Client: What surface does this minibinder cover on its target, a cyclic nucleotide-binding domain-containing protein from Spirochaetales?

The target is MGQENIHTYKNGEIIFTEGDPGEHMYVLLQGAVELRIKVNGAESVIKVIEEPNDFFGEMALIDGKPRSATAVAIKNTRLLEVNREAFENMILTNGKFALKIIKILSERIRQTNEHIENLLNTNPRDRINRGIVDYALRVNERIHDGSYKVRVLDLKNWLNTKLGITLDEIDNQLFRLLKAQTISYAPTSAQSKECIIVPPAFVKEYDRRTSQGVR

The starting binder is SNMETLRKLIELRAALENGEVSADEAFKKLTEYVDEFLESGEDDEYSKEIQKMIEKLVFLIFTKPPDE

Structure prediction before any mutation:
């Protein structure tokens, strides 16, 4: 593109790579961006930037360290590129801007601490249960009693690829939940596609936004 | 034209500073004018000033509370 501080990216294009030096941050004008890190050789999505005027890439400007994540456009995306000088000048000359940045970063730190606390204090089974609920809410296929219908194959793929949970762990946990009748199989059709029913009580127990979690 | 796009951006900044438009309205118009700028593809005497104004508007919008 010939427009110096406005960049357009196609779905799948990399904006910057984890470990690279970074001299710019970005503001989302249109589209969406995923922030990804490598964990044990697999990429894991840590944040989706999809709200207009949201920003990313600021950590390298603030602390001078390499990019902490890989940024990838997940649809046609338009970004405003902001250099270090412009960012620093706004911080130093506009207290409202500085306070708003601090508030956003504080919220991101709280969310990260909550995720770490869950990983440290939650046994592996509860971590999988939370993943099941997260996926059920993402797909949002409700049935008449308020339960969520979820295709088992799609769930397993999502838990494995997005959250790094092994297929064996997933299978073992699903087996336990089905045996305990905490979740159930949906009635099968002639297609023989396995689906489970995730009841509202299970969602309420493991929904991050309303749950205290199981210690 | 880039001259016309720059004029629209200057007017938008004034309207936002004067409280004549909300931050949300200003962001919507800003993205429309960014589209116009990119569709023209011209690199003329107005291009750098347009880029500076877009950045300034983004910062100004960012500092506005949601209800102003």
């Amino acid at each position: 593109m010939g427009q110096e501080n406005i960049h357009t990216y196609k779905n799948g294009e990399i904006i910057f790579t984890e470990g690279d030096p970074g001299e710019h941050m970005y503001v989302l004008l249109q589209g969406a961006v995923e922030l990804r890190i490598k964990v044990n050789g697999a990429e894991s999505v840590i944040k989706v930037i999809e709200e207009p005027n949201d920003f990313f890439g600021e950590m390298a400007l603030i602390d001078g360290k390499p990019r902490s994540a890989t940024a990838v456009a997940i649809k046609n995306t338009r970004l405003l590129e902001v250099n270090r000088e412009a960012f620093e000048n706004m911080i130093l000359t506009n207290g409202k801007f500085a306070l708003k940045i601090i508030k956003i970063l504080s919220e991101r730190i709280r969310q990260t601490n909550e995720h770490i606390e869950n990983l440290l204090n939650t046994n592996p089974r509860d971590r999988i249960n939370r993943g099941i609920v997260d996926y059920a809410l993402r797909v949002n296929e409700r049935i008449h009693d308020g339960s969520y219908k979820v295709r088992v194959l799609d769930l397993k793929n999502w838990l494995n690829t997005k959250l790094g949970i092994t297929l064996d762990e997933i299978d073992n946990q699903l087996f336990r939940l089905l045996k305990a009748q905490t979740i159930s199989y949906a009635p099968t059709s002639a297609q023989s596609k396995e689906c489970i029913i995730v009841p509202p009580a299970f969602v309420k127990e493991y929904d991050r936004r309303t749950s205290q979690g199981v210690r | 034209s880039n001259m016309e796009t720059l004029r629209k951006l200057i007017e938008l900044r004034a309207a936002l500073e004067n409280g004549e438009v909300s931050a949300d309205e200003a962001f919507k118009k800003l993205t429309e004018y960014v589209d116009e700028f990119l569709e023209s593809g011209e690199d003329d005497e107005y291009s750098k000033e347009i880029q500076k104004m877009i950045e300034k508007l983004v910062f100004l919008i960012f500092t506005k509370p949601p209800d102003e």

Consultant: The binder's second and third helices cover the target's N-terminal stretch, a strand surface including I6, V27, F55 and L80, and an adjoining helical patch around M90 and F97. Every structure and outcome here is a computed prediction, with no lab measurement. Each candidate changes the best binder so far, the baseline, and is judged against it.

Client: Binder F59 rests on target V82, A86, M90 and F97, and binder F62 on F55, F97, K100, I101 and I104. What does F59A with F62D do to affinity?

Consultant: It probably lowers it sharply, and no reliable binding arrangement emerges. Removing both rings and putting a charge against a greasy patch are plausible causes.

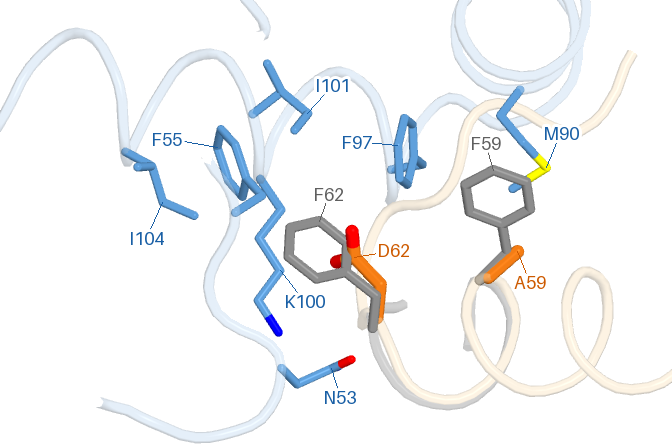
F59A and F62D overlaid on the earlier pose near target F55, M90 and F97, with old side chains gray, new ones orange and target residues blue. Only one of the repeated predictions is pictured each time, with dashes for its possible hydrogen bonds; the text goes by what most predictions agree on, which may be fewer bonds.

Client: Binder E55 leans on target L80, while binder I61 grazes N53. Do E55D and I61V make a better or worse binder?

Consultant: A much worse one, by prediction, with no dependable pose. Both side chains shorten, but those modest contacts hardly explain such a drop.

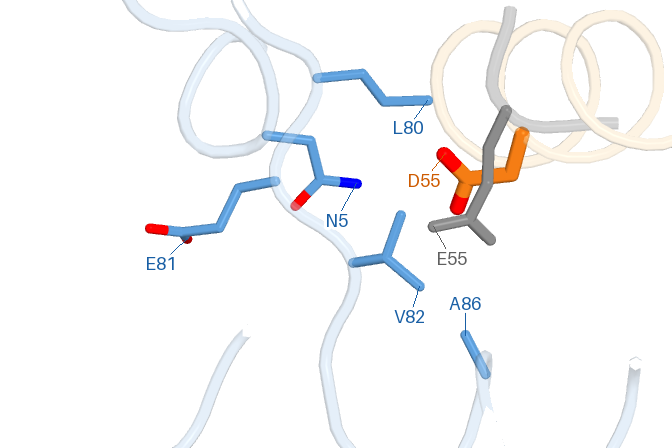
E55D beside target L80, E81 and V82.

Client: Binder E55 lies on target L80, and loop residue P65 has no lasting contact. Do E55Q and P65Q reduce the hold?

Consultant: No, the predicted hold becomes firmer, and this pair becomes the baseline. Q55 keeps L80, and Q65's backbone hydrogen-bonds to target K100, though binder T63 leaves F97. Shedding a charge beside leucine may help, as may freeing the backbone from proline's ring.

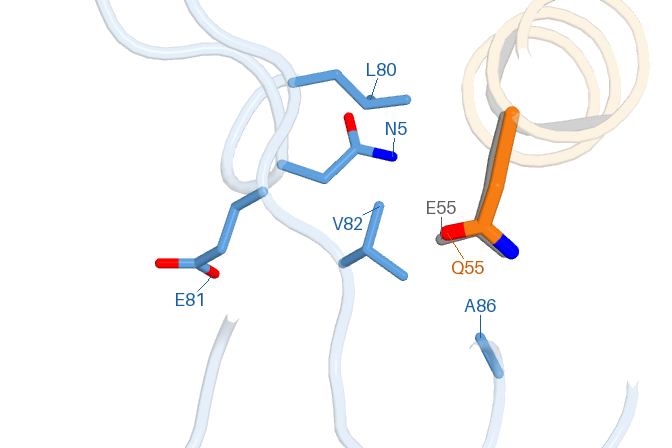
E55Q beside target L80, E81 and V82.

Client: Binder Q51 hydrogen-bonds to the backbone of target G2, E4 and N5, and binder F62 covers the F55 patch. Do Q51R and F62L favour binding or disfavour it?

Consultant: Neither, the prediction suggests, so the baseline stands. R51 hydrogen-bonds to N5, while L62 touches just F55 and I104. A smaller hydrophobe may suffice, although the changes could offset each other.

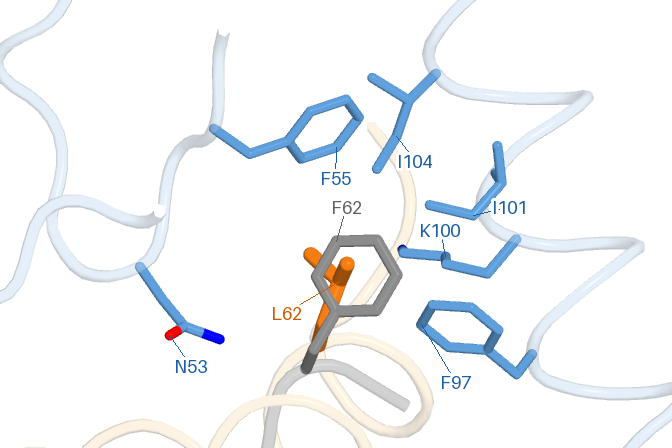
F62L near target F55, F97 and I104.

Client: Binder F62 sits on that patch, and T63 now touches target K96. Does the F62N, T63E variant enhance binding?

Consultant: No, predicted binding falls steeply. N62 hydrogen-bonds to target K100 and E63 to N94 and K96, but position 62 loses its hydrophobic partners. Exposed hydrogen bonds probably cannot repay that lost burial.

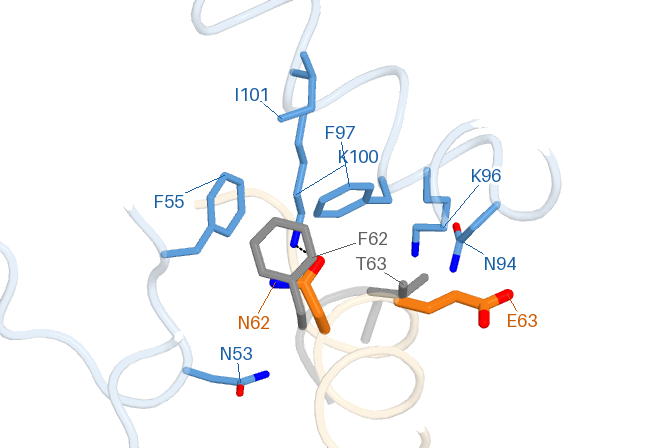
F62N and T63E near target N94, K96, F97 and K100.

Client: In the binder's loops, G41 brushes target Q3 and E68 brushes E107. How do G41Y and E68N affect affinity?

Consultant: They probably lower it. Y41 hydrogen-bonds to the backbone of target G2 and Q3, and N68 finds no steady partner. Binder F37 and L38 lose target I6, so the added ring may disturb neighbouring packing.

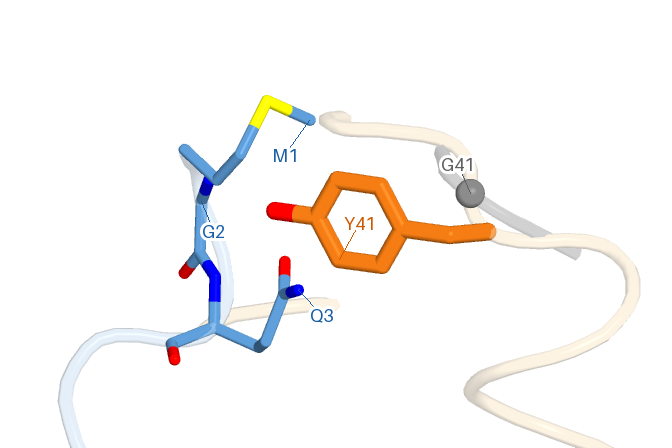
G41Y beside target M1, G2 and Q3.

Client: Binder L38 contacts target Q3, I6 and R78, and binder V58 sits on V27 and L80. Is L38F with V58F better or worse?

Consultant: Far worse in the prediction, which finds no convincing pose. One or both rings may be too bulky against the strands.

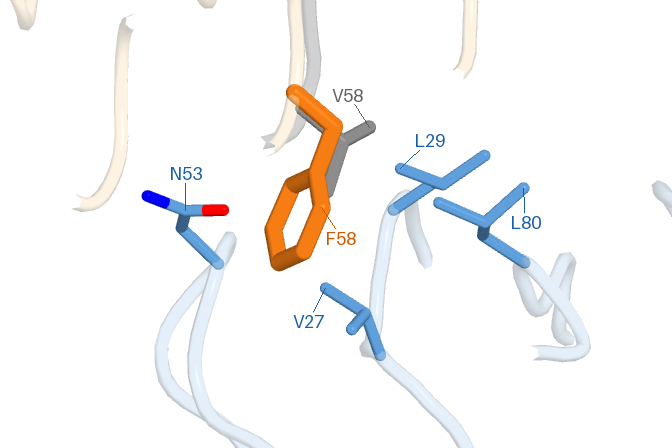
V58F near target V27, L29 and L80.

Client: Binder I61 only skims target N53, beside F62 on the F55 patch. Do I61L and F62W loosen the hold?

Consultant: Yes, the modelled hold is reduced. L61 still skims N53. W62 reaches target M25 and V27 and hydrogen-bonds to N53's backbone, but gives up K100 and I104. The larger ring seems to fit only by shifting away from that helix.

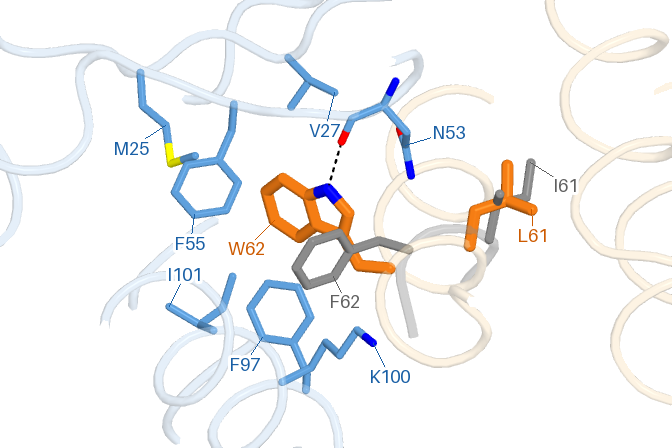
F62W and I61L near target M25, V27, N53 and F55.

Client: Binder D67 forms a salt bridge with target K103, and F62's partners include I101. Do F62Y and D67S favour binding?

Consultant: They are predicted to disfavour it strongly. Y62 keeps most partners, trading I101 for N53, while S67 loses the bridge and merely grazes K100. A hydroxyl in greasy surroundings, the missing charge, or both could be responsible.

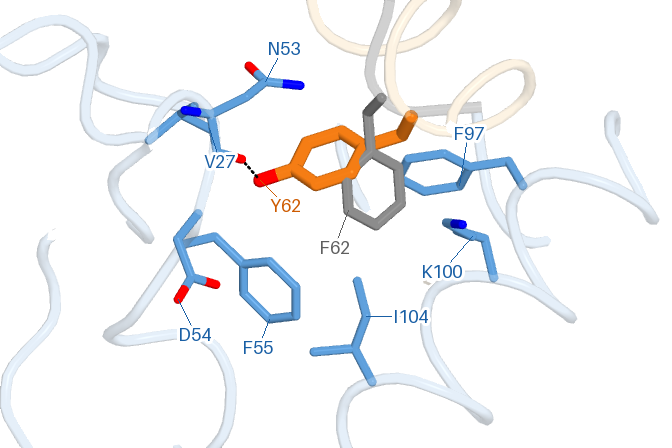
F62Y near target N53, F55, F97 and I104.

Client: Binder F59 lies against target V82, M90 and F97, while P66 brushes K100. Do F59E and P66K enhance binding?

Consultant: No, they reduce predicted binding. E59 keeps M90 and F97 and hydrogen-bonds to N94, but loses V82; K66 still only brushes K100. A carboxylate probably suits this nonpolar surface poorly.

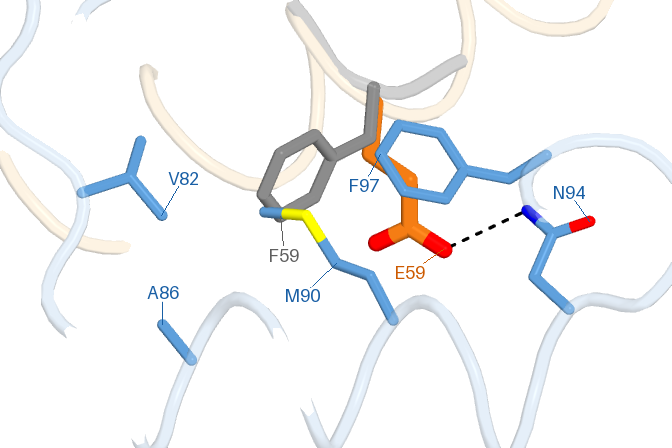
F59E near target V82, M90, N94 and F97.

Client: Binder Q51 bonds to the target's N-terminal backbone, and Q65's backbone to K100. What happens to affinity with Q51E and Q65K?

Consultant: It probably drops a long way. E51 hydrogen-bonds to target Q3, E4 and N5, and K65 keeps K100 while adding P52's backbone. These contacts don't explain the loss, though each new charge sits near a like one, target E4 or K100.

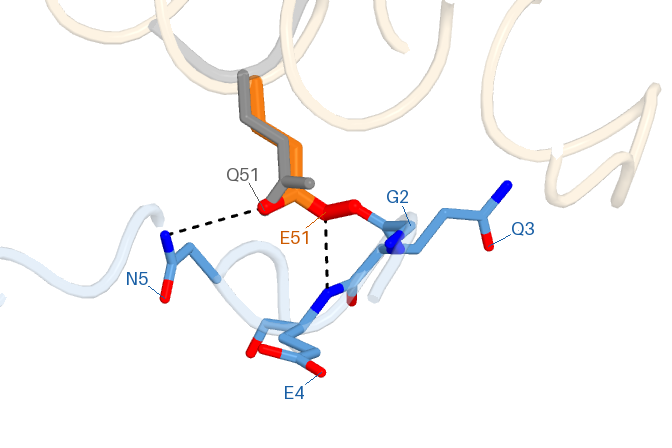
Q51E beside target Q3, E4 and N5.

Client: With binder F59 on target V82, M90 and F97, and I61 just reaching N53, are F59Y and I61S an improvement?

Consultant: The predicted binder is much worse, with no trustworthy pose. The hydroxyl may be hard to bury, or serine may weaken the binder's helix.

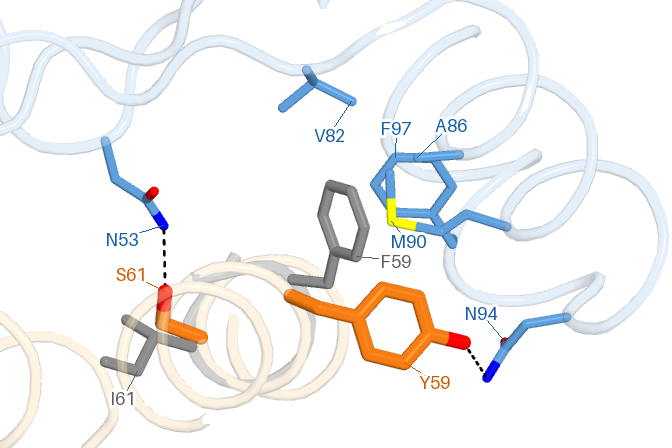
F59Y and I61S near target N53, V82, M90 and F97.

Client: Binder F27 rests on target L29, P52 and N53, and E68 grazes E107. Do F27Y and E68W weaken the hold?

Consultant: Yes, the computed hold is greatly reduced. Y27 keeps its partners and hydrogen-bonds to the backbone of target L28 and L29; W68 still grazes E107. The contacts leave this decline unexplained.

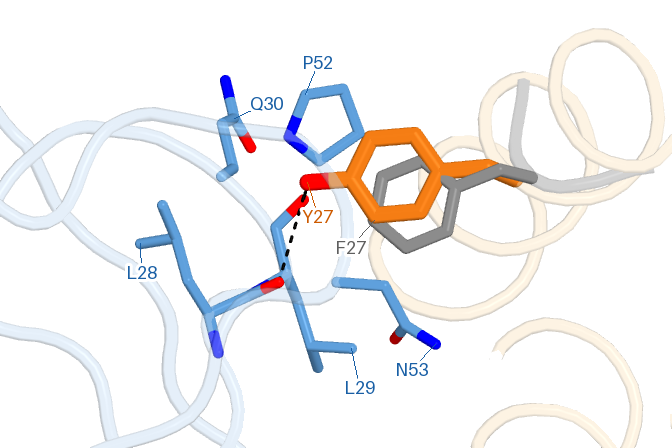
F27Y near target L28, L29, P52 and N53.

Client: Binder L38 touches target Q3, I6 and R78, with E68 at the fringe by E107. Do L38Y and E68D favour or disfavour binding?

Consultant: They are expected to disfavour it. Y38 keeps only R78, D68 has no stable contact, and binder Q51 loses its backbone bonds to target E4 and N5. As with L38F, a ring here may be too large.

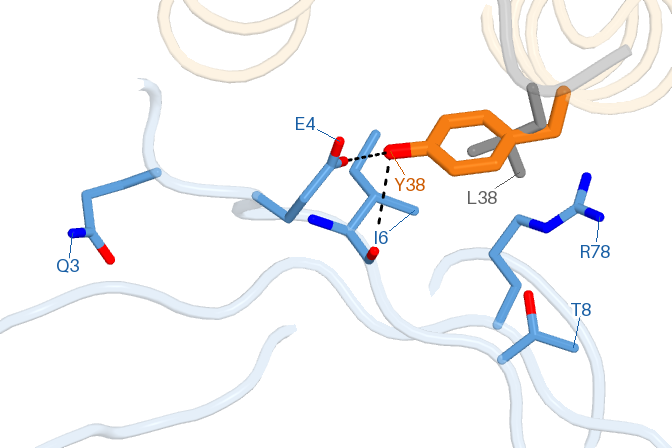
L38Y near target Q3, I6 and R78.

Client: Binder E42 skims target Q3, and F62 covers the F55 patch. Does the E42I, F62D variant enhance binding?

Consultant: No, predicted binding falls drastically, and no credible pose remains. Both candidates with F62D behave this way, suggesting that the patch rejects aspartate, though neither tests it alone.

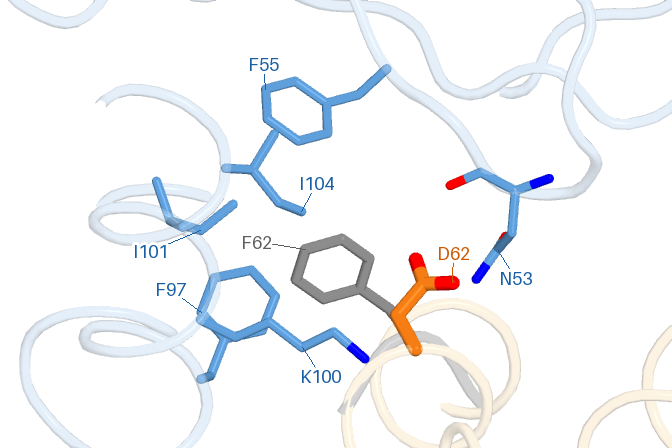
F62D overlaid on the earlier pose near target F55, F97 and I104.

Client: Binder Q51 hydrogen-bonds to target G2, E4 and N5, and T63 touches K96. How do Q51R and T63I affect affinity?

Consultant: They probably raise it, and both join the baseline. R51 lies along target Q3, E4 and N5, with a backbone bond to N5, while I63 touches F97 as well as K96. Isoleucine plausibly extends the hydrophobic cover, and arginine may suit acidic E4, although no salt bridge appears. Neither change can be credited alone.

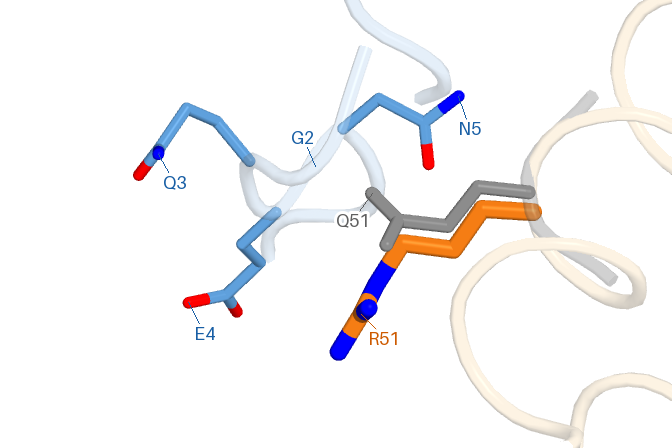
Q51R beside target Q3, E4 and N5.

Client: Binder D24 has no regular target contact, and F62 remains on the F55 patch. Do D24A and F62L make a better or worse binder?

Consultant: Neither; predicted binding stays comparable, and the baseline is kept. A24 also finds no partner, while L62 retains target F55, F97 and I104. Leucine again appears to preserve enough nonpolar contact.

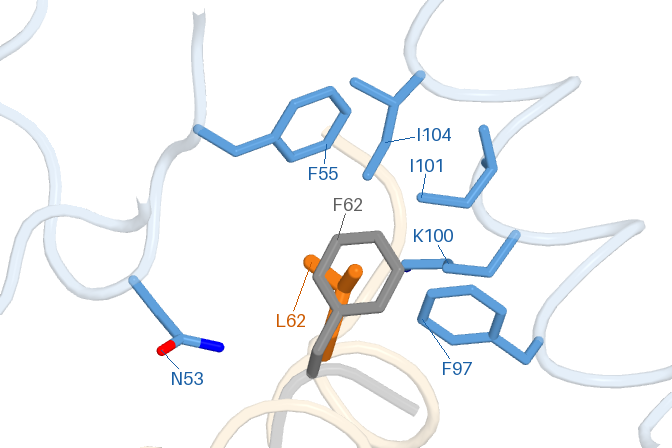
F62L near target F55, F97 and I104.

Client: Which design comes out best overall?

Consultant: The one carrying Q51R, E55Q, T63I and P65Q. Its predicted binding is far better than the start's, with a confidently modelled interface.

Its sequence is SNMETLRKLIELRAALENGEVSADEAFKKLTEYVDEFLESGEDDEYSKEIRKMIQKLVFLIFIKQPDE

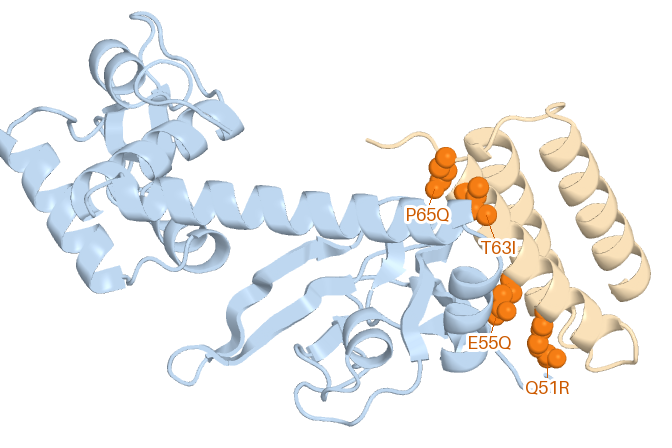
The final complex, with the target pale blue, the binder pale orange and side chains differing from the start as orange spheres.

Client: What does this target want from a binder?

Consultant: The predictions favour a hydrophobic centre on the binder's third helix: F59 on target V82, M90 and F97, phenylalanine or leucine at 62 on F55 and I104, and I63 on K96 and F97. Against the strands, they favour compact binder residues L38 and V58, alongside V34 and I54 on target I6 and F27 on L29.

Around that centre, the best design places R51 by the target's N-terminus, neutral Q55 on L80 and Q65's backbone on K100. Its D35 pairs with target R78, and D67 with K100 and K103.

The predictions argue against polar or charged groups at binder positions 59 and 62, tryptophan at 62, and rings at 38 or 58. Added hydrogen bonds repeatedly accompany weaker predicted binding, so they seem a poor trade for close packing. Because every candidate pairs its changes, each single-position preference remains an inference.